Side-chain swaps in a minibinder against UPF0147 protein AYL30_000140

The target is the UPF0147 protein AYL30_000140, from the TACK group of archaea. The site is a helical surface where an exposed tryptophan and tyrosine lie among polar and charged side chains.

Target sequence: MSRRKRKIEEYERNIAQAMEILQAISEDTTTPRNIRRAAKNAMDSLQDQSLSHAVRAANAIGILDEISQDPNMPPYTRTRVWNVVSVLENIKD

Starting binder, 91 residues: SGTPAHLLEAEILELGLKELKKVLGKPSKGEQRALFKALNKAVNAAFDKDGKPILEKEDELEASVEAYLKANGMNADKVLKRIREFFKEAQ

This is the structural model for those sequences.
Amino acid sequence: MSRRKRKIEEYERNIAQAMEILQAISEDTTTPRNIRRAAKNAMDSLQDQSLSHAVRAANAIGILDEISQDPNMPPYTRTRVWNVVSVLENIKD
Amino acid sequence: SGTPAHLLEAEILELGLKELKKVLGKPSKGEQRALFKALNKAVNAAFDKDGKPILEKEDELEASVEAYLKANGMNADKVLKRIREFFKEAQ
């Protein structure tokens, strides 16, 4: 398996991991609606097949960075959001 | 959703963010995320893939967290106390 193919497979795994966490946030009715909506918007960005993995990740990170400063962000949810950002930051090029 | 690792991580992040605010006043997004990354790395090293604590790793977790907090001018006492309580409860 080529280095490029292994890297693309790694990026797809990272996106899948991010999608799982974001879906859990979006479905948690104890989380404020604007934060659940931001999680869904980040998921839509990650699924935009017209864009490279790096651009999808960067767009999702931008959404998540902005909402992570919301004063109504629950502490547990902030940790999950920053975990997603950390996973997505590994996707480059 | 609430593994023991995620629970501890969230608790010490809140304590650490309070200490960061004491040092910097209004820490930037980058400064807050740097704290999170340091805590996340330390916690991940002390928990297994299912998010359960590795009891033999408590000392390494404490050392890593203390080193980061003190190097950045933060008081580590409350964070270390919470880690110790968490691992005592997990025994």

All structures and outcomes here are computed predictions, not laboratory measurements.

In the starting design, the binder's opening loop and first helix run past target P75, Y76, R78, T79 and W82. Its second helix meets target D65, Q69, W82, N83 and E89. Every swap is made in the binder, on the best design so far, called the incumbent, and is judged against it.

True or false: the K29R design is predicted to bind less tightly than the starting design. False; predicted binding is roughly equal. Binder K29, in the second helix, rests against target Q69, and arginine does the same, as might be expected of another long, positive side chain. A backbone hydrogen bond from binder G2 to target Y76 disappears at no evident cost. The start remains the incumbent.

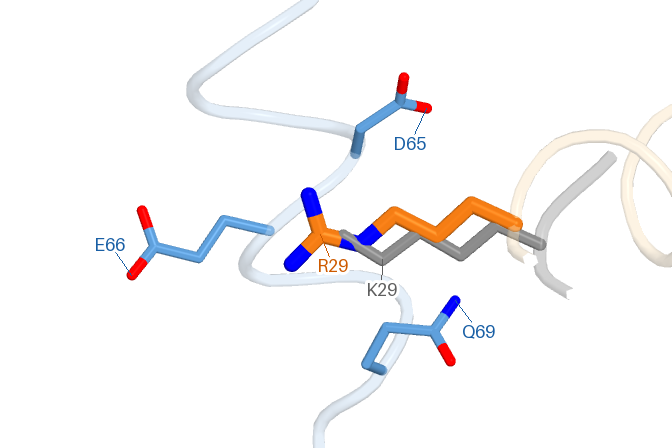
K29R beside target D65, E66 and Q69, with the old side chain in gray, the new one in orange and target residues in blue. Dashes in these pictures mark polar contacts in a single prediction; the text follows the consensus of the predictions, so the two can differ.

Is K29R together with N40W expected to enhance or reduce affinity? It is expected to reduce it, and the pair is dropped. Binder N40, further along the second helix, hydrogen-bonds to target N83 in the incumbent, but the new design has no reliable bound structure to inspect. Since K29R alone changes little, suspicion falls on the tryptophan, which may be too bulky for a small polar contact.

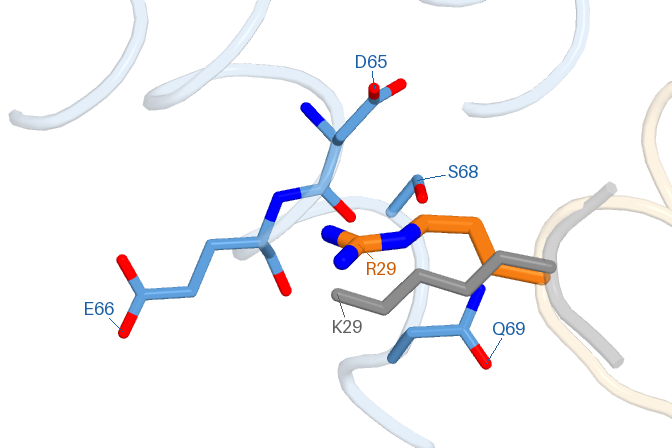
The K29R swap of this pair, with target D65, E66, S68 and Q69.

Can the K29V design out-bind the incumbent? Yes, it is predicted to, by a wide margin. Valine keeps the contact with target Q69 and adds one with D65. Elsewhere, binder R33 gains contact with target V85, while binder E9 leaves target T79 and binder N40 loses its hydrogen bond to target N83. A compact, uncharged side chain may let this end of the helix settle better than lysine or arginine does. K29V is carried forward.

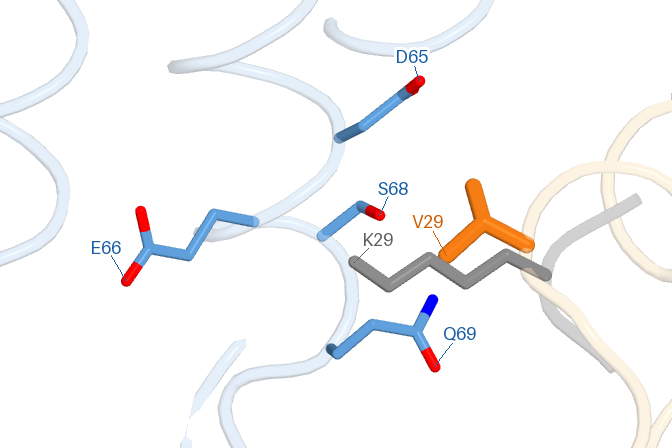
K29V with target D65, E66, S68 and Q69.

Weaker or stronger: the binder with R33D? Much weaker, in the prediction. From the second helix, binder R33 forms salt bridges with target D65 and E89 and lies against W82 and V85. With aspartate, the binder cannot be placed with confidence. The likely reason is that a short, negative side chain now faces acidic partners that would repel it.

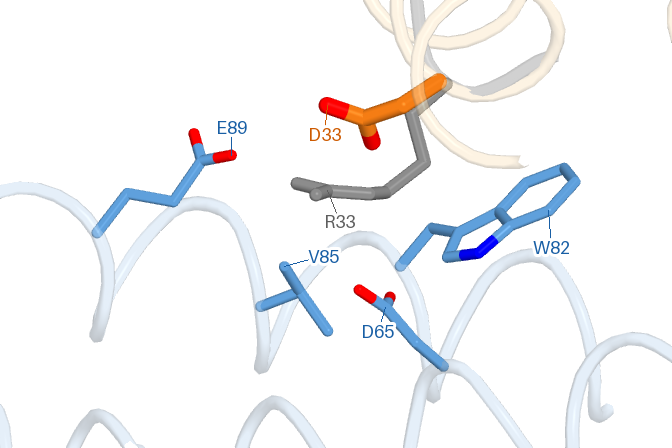
R33D laid onto the earlier design's pose, with target D65, W82, V85 and E89.

In deciding what to keep, should we expect the L17Y design to bind worse than the incumbent? Yes, far worse. Binder L17, in the first helix, makes a hydrophobic contact with target W82. The tyrosine design yields no trustworthy complex, so it is only an inference that the larger ring and its hydroxyl fit poorly beside the tryptophan.

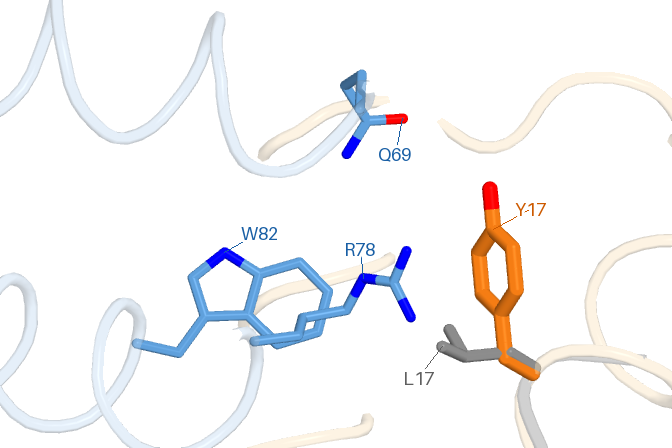
L17Y laid onto the earlier design's pose, with target Q69, R78 and W82.

True or false: the K37V design is predicted to bind less tightly than the incumbent. True, and by a lot. Binder K37, a helical turn beyond R33, forms a salt bridge with target E89. Valine cannot supply that charge, which may be why no dependable binding arrangement emerges. The same lysine-to-valine swap helps at binder position 29, where the lysine has no salt bridge to lose.

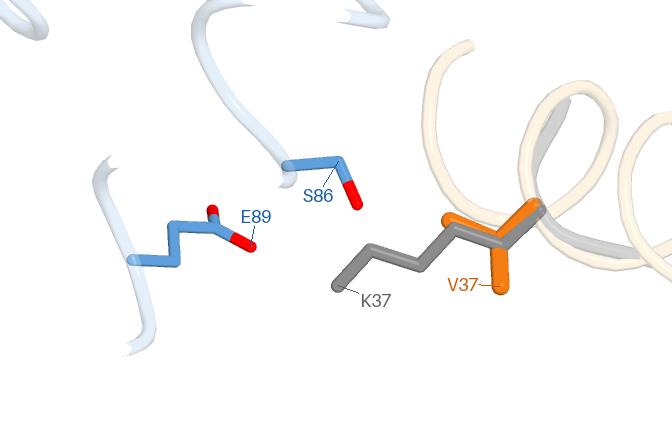
K37V with target S86 and E89.

Is E9L expected to be affinity-enhancing or affinity-reducing? It is expected to be enhancing. Binder E9, in the first helix, has no consistent contact with the target in the incumbent, and leucine only grazes target T79. So light a touch does not explain the gain, though removing a charge at the rim of the interface or steadying the helix could contribute. E9L joins K29V in the incumbent.

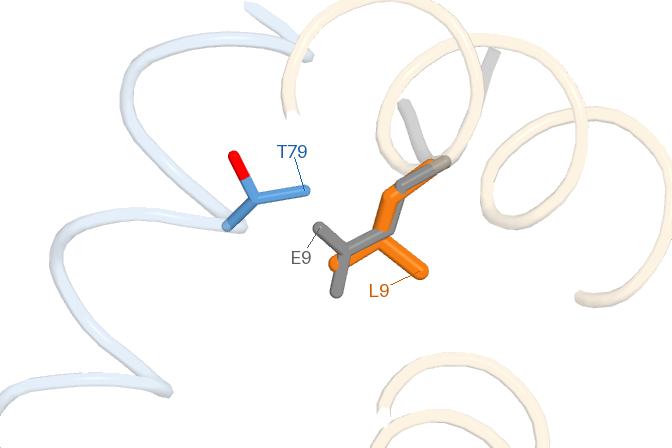
E9L with target T79.

Can the Q32Y design out-bind the incumbent? No, its predicted binding falls far short. Binder Q32, in the second helix, hydrogen-bonds to target Q69 while leaning on W82. With tyrosine there, the binder's position becomes uncertain. A rigid aromatic ring probably cannot put a polar group where the glutamine amide sits, and it may crowd its neighbors.

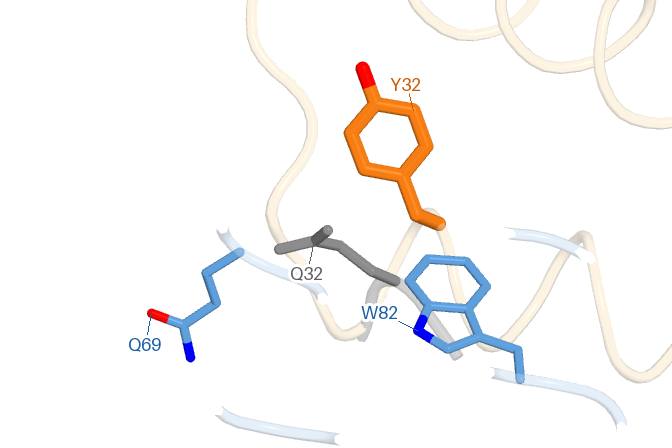
Q32Y with target Q69 and W82.

Weaker or stronger: the binder with L17F and F36K? It is predicted to be much weaker. In the incumbent, binder L17 touches target W82 from the first helix, and binder F36 covers target T79, W82 and N83 from the second. No convincing complex is found after the swaps. Lysine would put a charge on a nonpolar surface and phenylalanine would add bulk at position 17, but their effects cannot be separated.

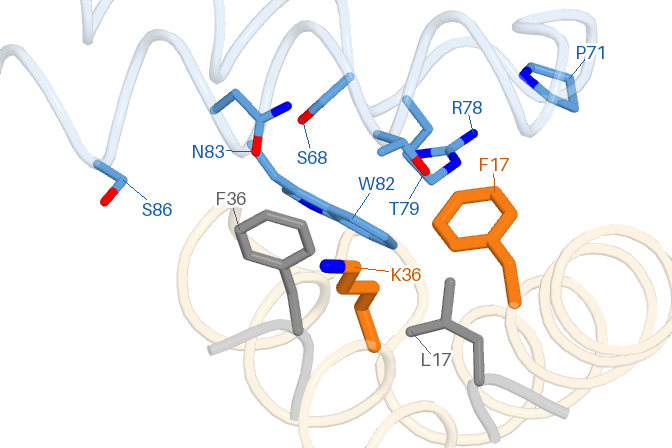
F36K and L17F with nearby target residues, including R78, T79, W82 and N83.

Should the design with H6E and A45K be expected to bind worse than the incumbent? No, about the same. Binder H6, in the first helix, hydrogen-bonds to target Y76 and T79 and lies against both, as well as R80. Glutamate trades these contacts for a salt bridge with R80. Target Y76 also loses its backbone hydrogen bonds with binder S1 and G2 but gains contact with binder A10. Binder position 45, in the second helix, has no lasting target contact with either side chain. Gains and losses may cancel, and neither swap is kept.

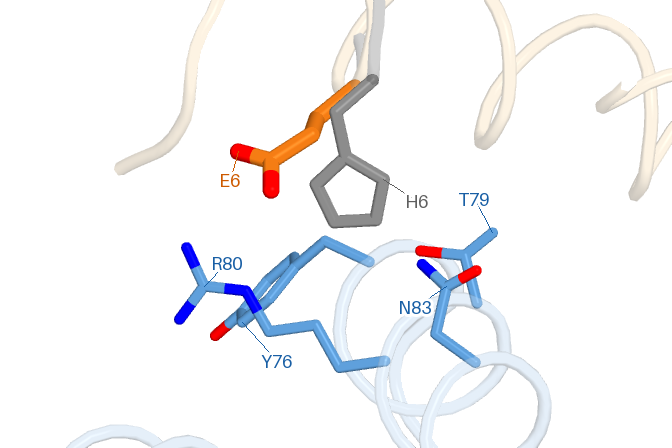
H6E with target Y76, T79, R80 and N83.

True or false: the design with G2P and L13V is predicted to bind less tightly than the incumbent. False; it is predicted to bind more tightly. In the binder's opening loop, proline rests against target Y76, and the backbone hydrogen bonds from binder S1 and G2 to that tyrosine are gone. In the first helix, L13 touches target W82, whereas the shorter valine touches T79. Proline may stiffen the loop while offering the aromatic ring a nonpolar face, and valine may fit more snugly, but neither can be credited alone. Both are carried forward with K29V and E9L.

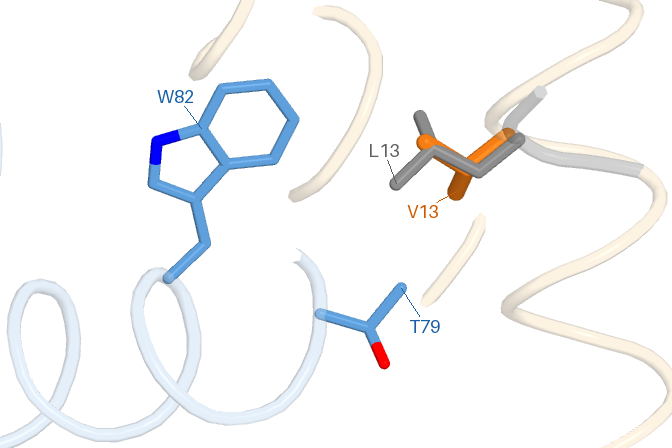
L13V with target T79 and W82.

Is E14I together with Q32S expected to raise or lower affinity? It is expected to lower it sharply. Binder E14, in the first helix, lies against target P75 and forms a salt bridge with R78, while binder Q32 engages target Q69 and W82. The new design has no reliable placement. Isoleucine cannot pair with a charge and serine may be too short to reach Q69, so either or both could be responsible.

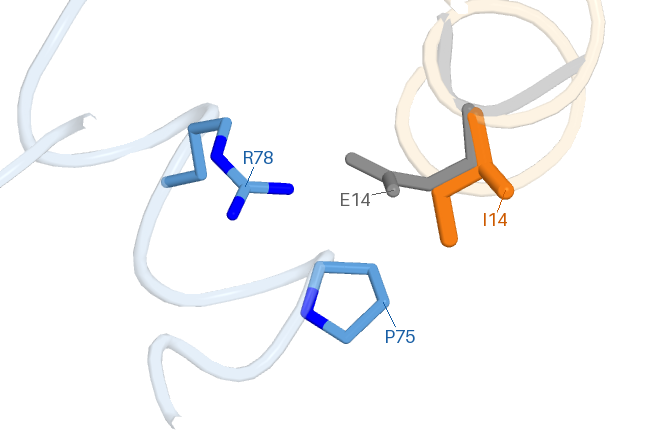
E14I laid onto the earlier design's pose, with target P75 and R78.

Can the E14M design out-bind the incumbent? No, it is predicted to fall short. Methionine only brushes target P75 and R78, and the glutamate's salt bridge to R78 is lost. Binder L17 picks up a contact with that arginine, apparently too little to compensate. Because methionine has roughly the reach of glutamate, this single swap suggests that the negative charge itself matters.

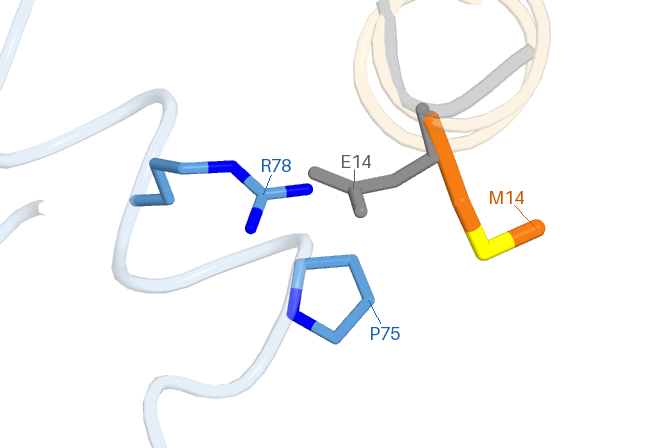
E14M with target P75 and R78.

Weaker or stronger: the binder with L9Q and E14L? Far weaker, as modelled. At binder position 9, glutamine skims target T79 much as leucine does. At position 14, leucine keeps the contact with target P75 but gives up the salt bridge to R78. The hydrogen bond from binder N40 to target N83, present again in the incumbent, also goes. The missing charge fits the E14M result, though removing the helpful L9 may add to the damage.

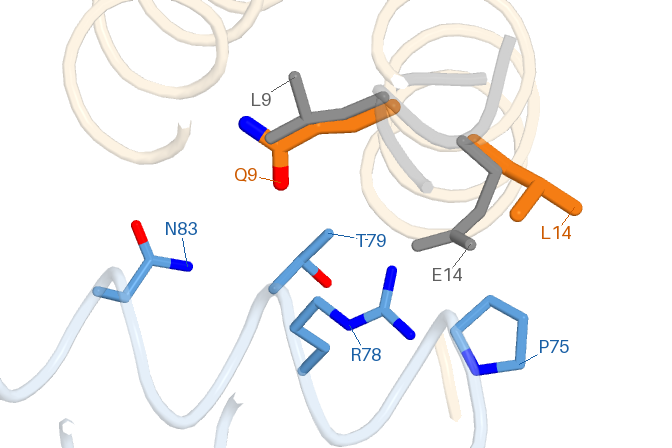
E14L and L9Q with target P75, R78, T79 and N83.

In choosing which design to keep, should we expect the one with P2Y and A10W to bind worse? Yes, much worse than the incumbent. Tyrosine in the binder's loop meets target Y76, as proline does. In the first helix, binder A10 touches target P75, and tryptophan extends this to Y76 and T79. The contacts do not explain the drop. Crowding or a looser loop is possible, and touching more of the target evidently does not ensure a better design.

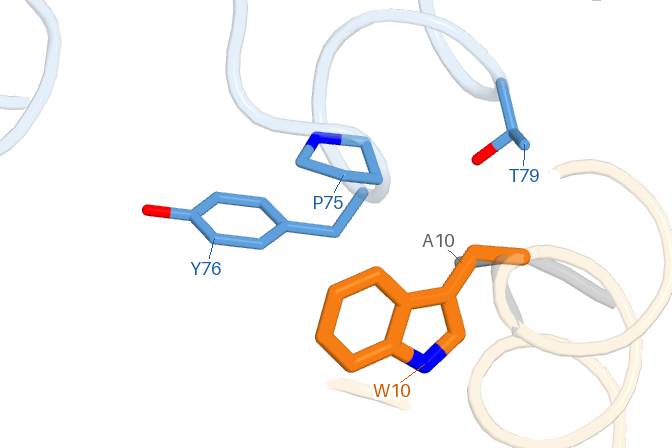
A10W with target P75, Y76 and T79.

True or false: the Q32L design is predicted to bind less tightly than the incumbent. True, far less tightly. Leucine still lies against target Q69 and W82, and binder V13 gains contact with W82, but the hydrogen bond to Q69 is gone. As leucine is close to glutamine in size, the amide seems to be what counts, a reading that also fits the tyrosine and serine designs.

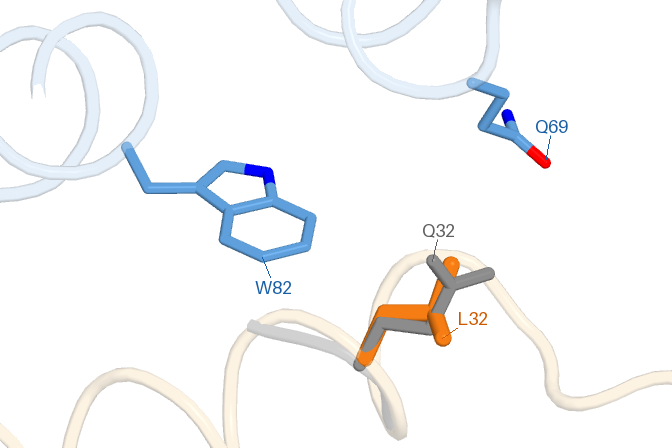
Q32L with target Q69 and W82.

Is L9F together with R33T expected to enhance or reduce affinity? It is expected to reduce it greatly. Binder L9 has only a glancing contact with target T79, whereas binder R33 bridges target D65 and E89 and lies over W82 and V85. How the new design would sit on the target is unclear. Losing the arginine is the likelier cause, given R33D, although a cost from phenylalanine cannot be excluded.

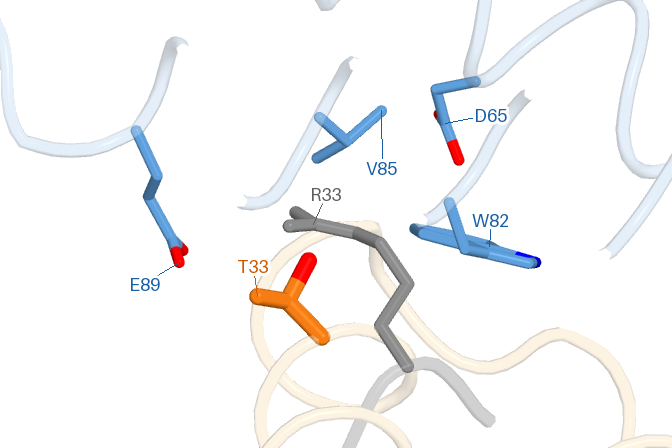
R33T with target D65, W82, V85 and E89.

The best design overall carries G2P, E9L, L13V and K29V. It is predicted to bind far better than the start, and its interface is modelled with confidence.

Final sequence: SPTPAHLLLAEIVELGLKELKKVLGKPSVGEQRALFKALNKAVNAAFDKDGKPILEKEDELEASVEAYLKANGMNADKVLKRIREFFKEAQ

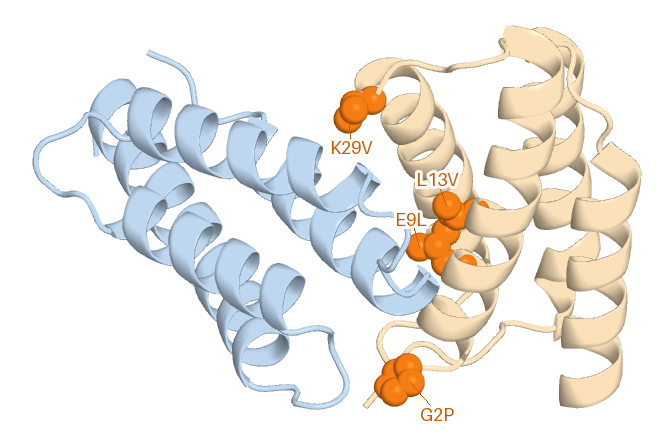
The whole final complex, with the target in pale blue, the binder in pale orange and the side chains that differ from the start as orange spheres.

The predictions favor a binder that covers target W82 with nonpolar side chains and matches the polar groups around it. Binder L17 and F36 supply that cover. The polar matches call for arginine at binder position 33 facing target D65 and E89, lysine at 37 facing E89, glutamate at 14 facing R78, and glutamine at 32 hydrogen-bonding to Q69. Asparagine at binder position 40 suits target N83, although its hydrogen bond comes and goes.

Elsewhere on the binder, the predictions favor modest nonpolar side chains: valine at 29, leucine at 9 and, as a pair, proline at 2 with valine at 13. They disfavor trading a salt bridge or the amide at 32 for a hydrophobic group, reversing the charge at 33, and putting tyrosine at 17. Tryptophan at 10 or 40 and lysine at 36 also look best avoided, though each is seen only alongside another swap.